Fitting a minibinder to a tetratricopeptide repeat protein

How can a small helical protein cover a greasy patch while also satisfying the charged side chains and exposed backbone around it? That is the problem posed by this site on a tetratricopeptide repeat protein from a Gammaproteobacteria bacterium. All structures and binding effects here come from computation rather than experiment.

Target: MDMLQSLLKLYDEGQDNVLLRFSLGNEYFKRERYDEAEHHLRAALAHDPEYSAAWKILGRTLADAGRPLEAVAVFERGIEVAEGRGDIQAAKEMRVFLKRARKAVEGGGAG

Starting 66-residue binder: QTLKELFRAAASDDAAALFAAFEFIKDLEKRGTPGAKKLAEMLKNGKGYSVAKKYSEEELREIANQ

Each mutant is built on and compared with the reference, the best design so far, which is initially the starting binder.

Binder I25, in helix 2, grazes target L19. What does shortening it with I25V do?

Result: Predicted binding is much weaker, and the model cannot place the binder reliably. So slight a contact does not explain so large a loss.

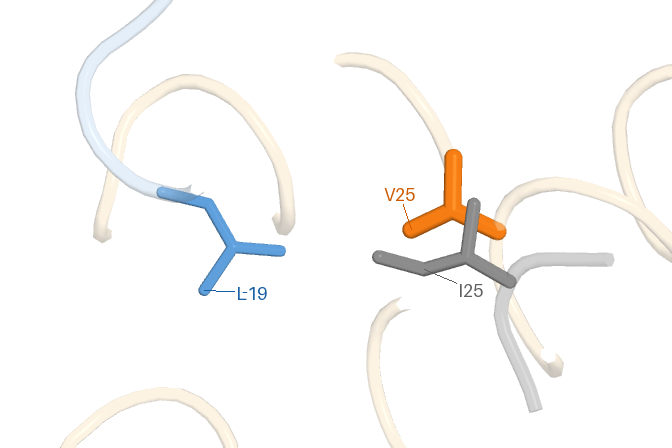
I25V beside target L19, with the old side chain gray, the new one orange and target residues blue. Throughout, dashed lines are the polar contacts of just the one model drawn; some don't hold up in repeat predictions, and the text doesn't count them.

What if I25M puts a flexible, unbranched side chain beside target L19?

Result: This mutant ranks far worse, with no dependable binding geometry. Hydrophobic character alone seems insufficient here.

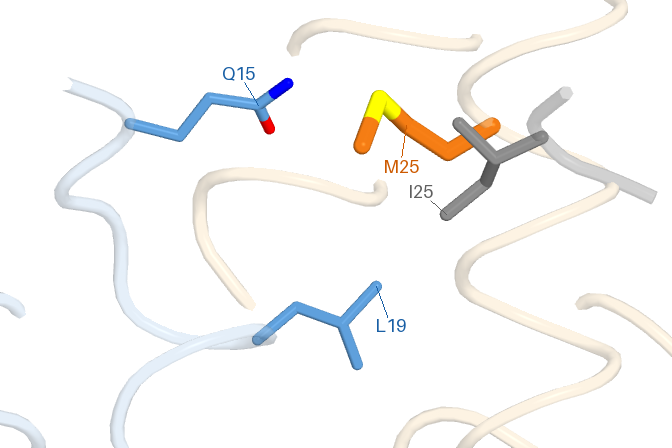
I25M with target Q15 and L19.

Binder loop residue D13 forms a salt bridge with target K56, rests against I57, and hydrogen bonds through its backbone to N26 and K30. How does D13Y fare?

Result: It is expected to reduce affinity greatly, and the binder's position becomes uncertain. Tyrosine removes the charge that pairs with K56, and its bulk may also displace the loop.

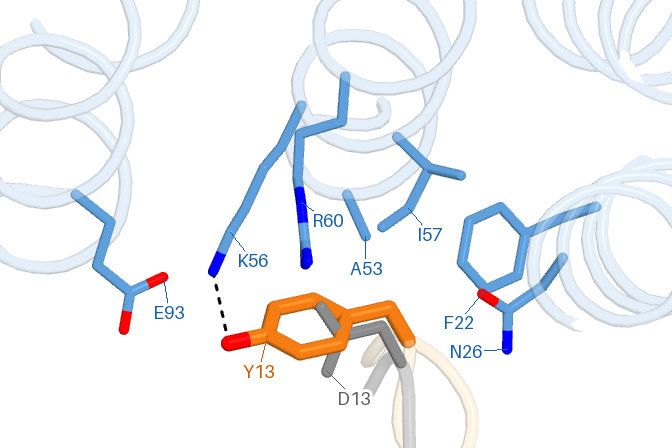
D13Y with target residues including N26, K56 and I57.

Binder S12, in a loop, brushes target F22, while binder K53, in helix 4, just reaches target R85. What follows from S12K with K53P?

Result: The pair underperforms badly in silico, giving no convincing complex. Proline may disrupt the helix, but its effect cannot be separated from that of the new lysine.

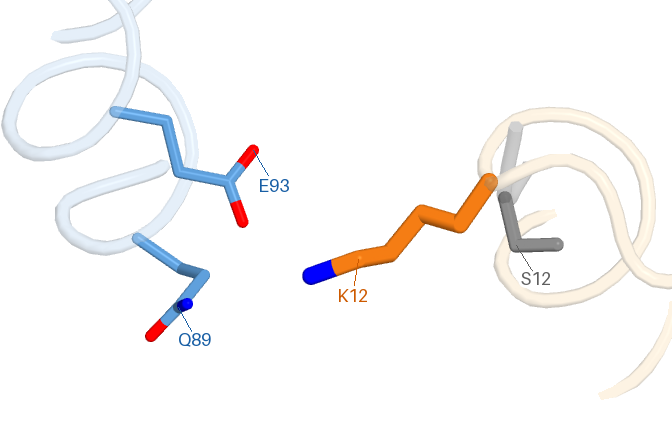
S12K with target Q89 and E93.

Binder loop residue D14 lightly contacts target K30, and binder F22, in helix 2, nestles among target L7, L10, L19, L20 and S23. What do D14E and F22L do together?

Result: Predicted binding is sharply reduced, and the new contacts cannot be read with confidence. Leucine probably fills the hydrophobic patch less fully than the ring, although D14E may contribute.

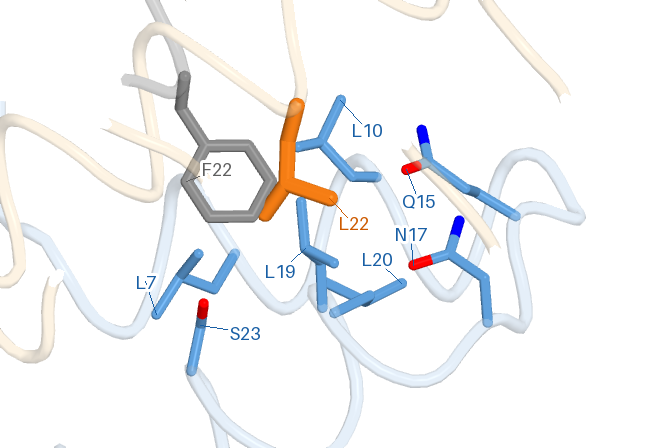
F22L with target residues including L7, L10, L19 and L20.

How does I25Y, an aromatic ring in place of the isoleucine skimming target L19, compare with the reference?

Result: It ranks far worse, with no well-defined placement. Smaller, flexible and larger replacements all lose, suggesting that isoleucine's shape matters, perhaps to the binder's own packing.

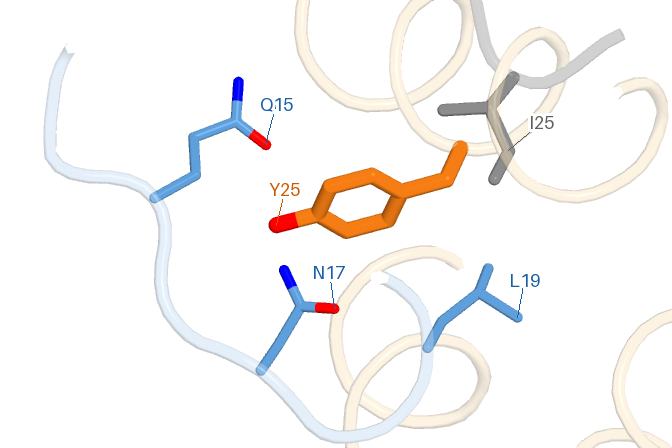
I25Y with target Q15, N17 and L19.

Binder F22 sits on the target's leucine patch. Binder K44, in helix 3, lies against target N17 and makes backbone-to-backbone hydrogen bonds with V18 and L19. What is the effect of F22I with K44R?

Result: Predicted binding is far weaker, and the docking is uncertain. Losing the ring is again a plausible cause, but arginine could share the responsibility.

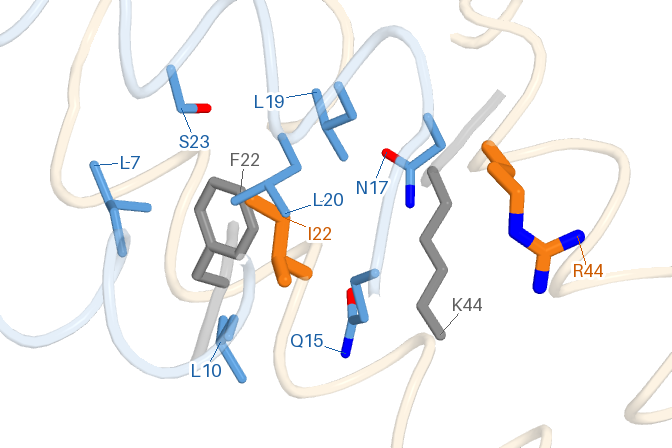
F22I and K44R with target residues including L7, L10, N17 and L19.

Binder Y49, in helix 4, leans on target D87. What happens with Y49H?

Result: The mutant ranks worse. Histidine only grazes target R85 and D87, although binder L18 gains contact with target S23 and binder S50 hydrogen bonds to R85. The smaller, more polar ring probably covers this surface less well.

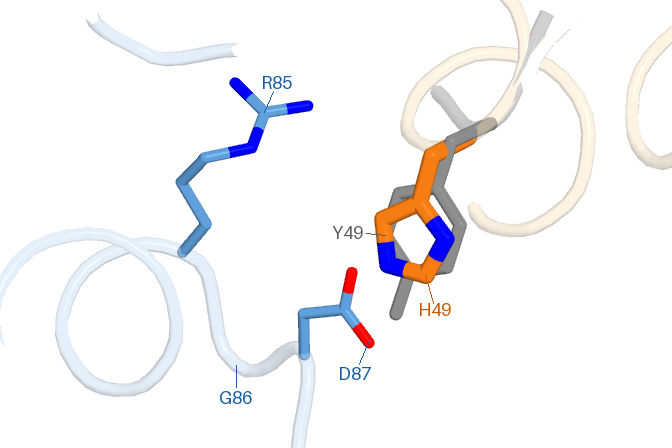
Y49H with target R85, G86 and D87.

Binder L18, in helix 2, presses against target F22, and binder Y49 against target D87. How does L18V with Y49D fare?

Result: It underperforms severely in silico and has no reliable bound arrangement. Valine shortens a hydrophobic contact and aspartate may repel D87; either could account for the loss.

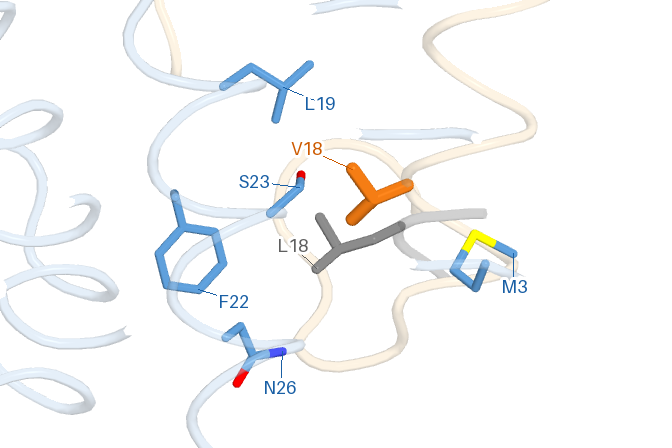
L18V with target residues including F22, S23 and N26.

Binder K44 meets target N17 and the backbone of V18 and L19. What does removing its charge with K44Q do?

Result: Predicted binding is improved, and this mutant becomes the reference. Glutamine keeps the same contacts, so they do not explain the gain. A neutral amide may simply suit the surroundings of N17 better.

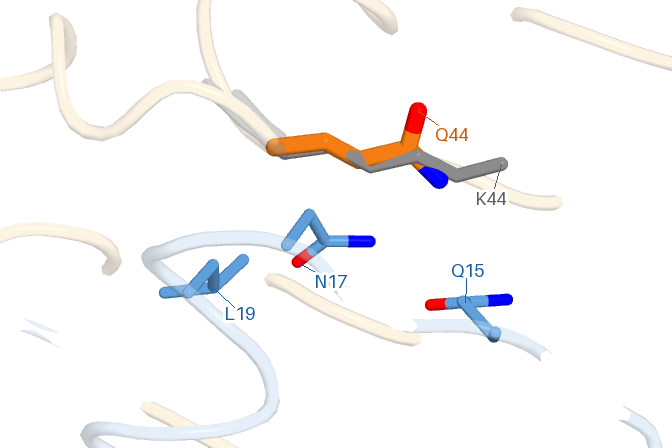
K44Q with target Q15, N17 and L19.

Binder Q44 now lies against target N17, its backbone bonded to V18 and L19. What about Q44F?

Result: This substitution is expected to reduce affinity greatly, and no trustworthy complex emerges. A rigid, nonpolar ring may fit poorly where the backbones approach so closely.

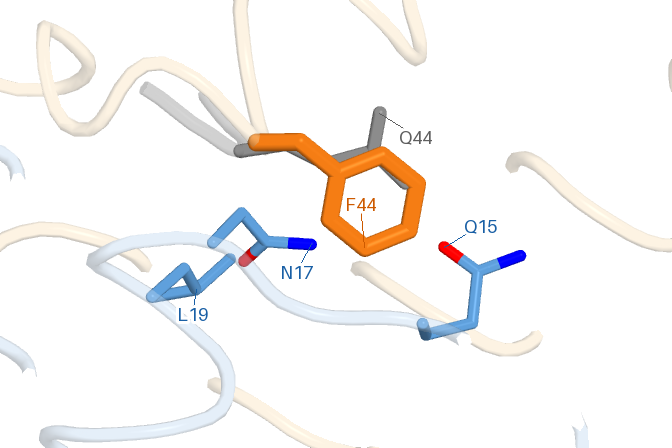
Q44F with target Q15, N17 and L19.

Binder G46, in a loop, makes glancing contact with target V18 and Y51. What does adding a side chain through G46K do?

Result: The mutant ranks far worse, its placement unresolved. The loop may need a backbone conformation that favors glycine, or may lack room for lysine.

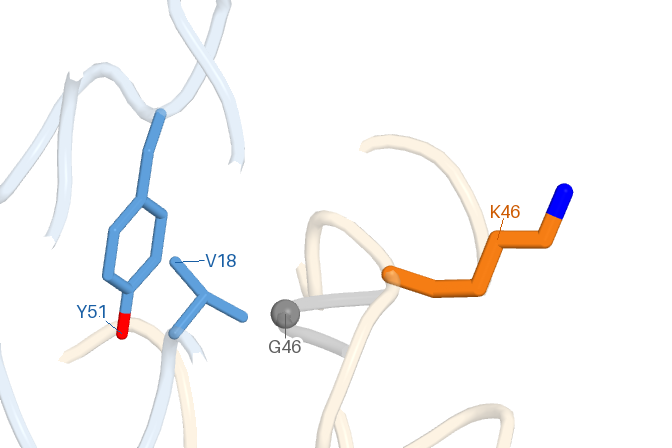
G46K with target V18 and Y51.

How does Q44M fare, exchanging the amide next to target N17 for a nonpolar side chain of similar size?

Result: Predicted binding is much weaker. Yet methionine retains the N17 contact and the backbone bonds, and binder L18 gains contact with target S23. The contacts leave the loss unexplained, though a preference for a neutral, polar residue would fit every variant here.

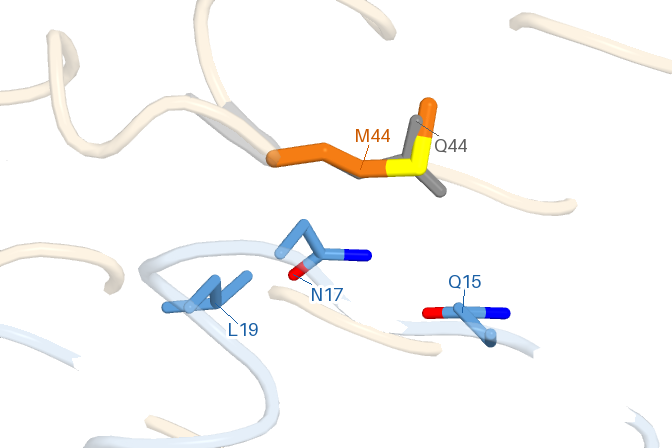
Q44M with target Q15, N17 and L19.

In the current reference, neither binder Y49 nor A64, in helix 5, touches the target consistently. What do Y49F and A64V do together?

Result: The mutant outperforms the reference in silico, and both substitutions are carried forward. F49 settles against target R85 and D87, binder L18 gains contact with target F22, and V64 has no steady partner. Dropping the hydroxyl may let the ring sit closer, but an indirect contribution from V64 remains possible.

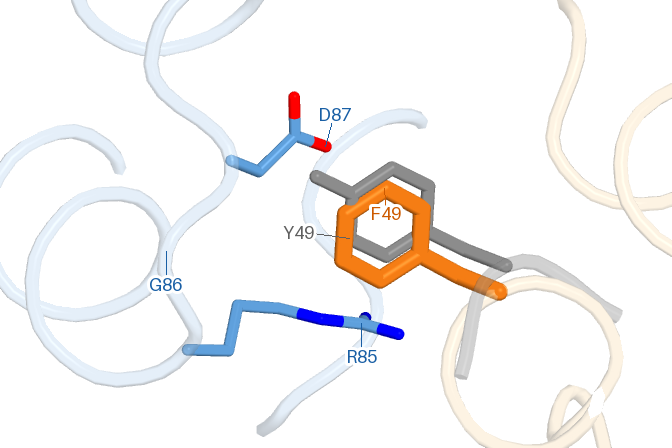
Y49F with target R85, G86 and D87.

Binder D14 brushes target K30, and binder F19, in helix 2, rests on target M3. What follows from D14N with F19A?

Result: Predicted binding is stronger, and both substitutions join the reference. A19 still meets M3, while N14 has no consistent target contact. The large ring appears dispensable, but the contacts do not reveal which change helps.

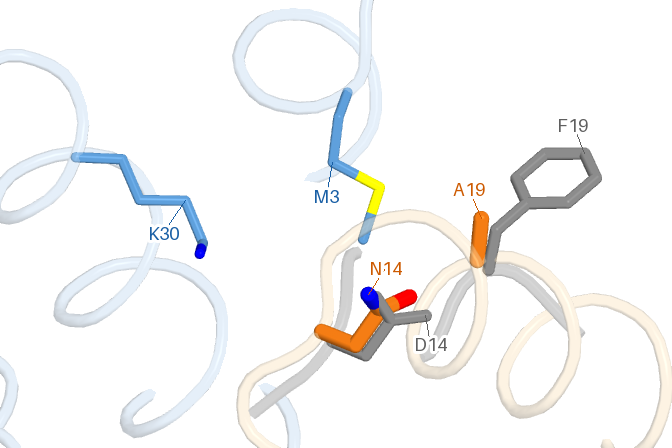
F19A and D14N with target M3 and K30.

Binder S50, in helix 4, hydrogen bonds to target R85. What does the extra methyl group of S50T do?

Result: Predicted binding is essentially unchanged, so the reference keeps serine. Threonine makes the same hydrogen bond, and its methyl apparently adds little.

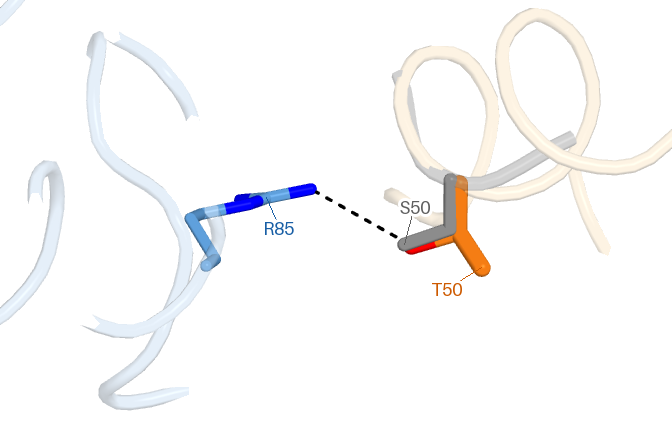
S50T with target R85.

Binder A15, in helix 2, only just reaches target M3, E27 and K30. What does the hydroxyl of A15S do?

Result: It is expected to enhance affinity and is kept. Serine hydrogen bonds to target E27 and K30. A hydroxyl can donate to a carboxylate and accept from a lysine with little added bulk, which likely explains the gain.

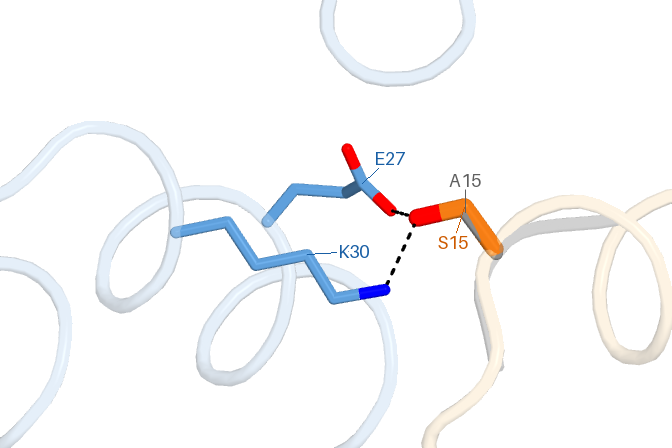
A15S with target E27 and K30.

The best design overall carries D14N, A15S, F19A, K44Q, Y49F and A64V. It ranks far better than the starting binder, and its interface is predicted with confidence.

Final binder: QTLKELFRAAASDNSAALAAAFEFIKDLEKRGTPGAKKLAEMLQNGKGFSVAKKYSEEELREIVNQ

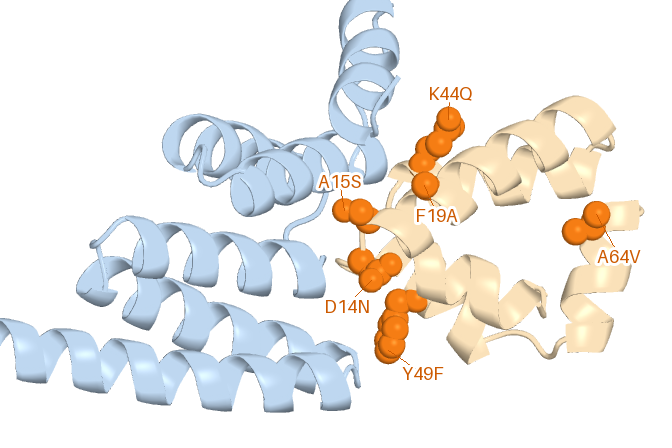
The final complex, with the target pale blue, the binder pale orange and side chains that differ from the start as orange spheres.

What, then, does this target want? The predictions favor a hydrophobic center on binder helix 2, with phenylalanine at 22 covering the target's leucine patch and leucine at 18 against target F22 and S23, although neither position is varied alone. Alanine at binder position 19 suffices to meet target M3. On helix 4, phenylalanine at 49 lies across target R85, G86 and D87.

Around that center, the predictions favor matched polar groups: aspartate at binder position 13 for target K56, a small hydroxyl at 15 for target E27 and K30, and a neutral amide at 44 beside target N17. The binder backbone adds hydrogen bonds at A10, D13 and Q44. In the final model, binder K47 also pairs with target D48, and binder K53 bonds to the backbone of target R85.

The predictions argue against replacing binder I25 or G46, however lightly they touch the target, and against tyrosine at 13, nonpolar residues at 44 and histidine at 49. With less certainty, since these come paired with other substitutions, they also disfavor smaller side chains at 18 and 22, an acid at 49 and proline within helix 4.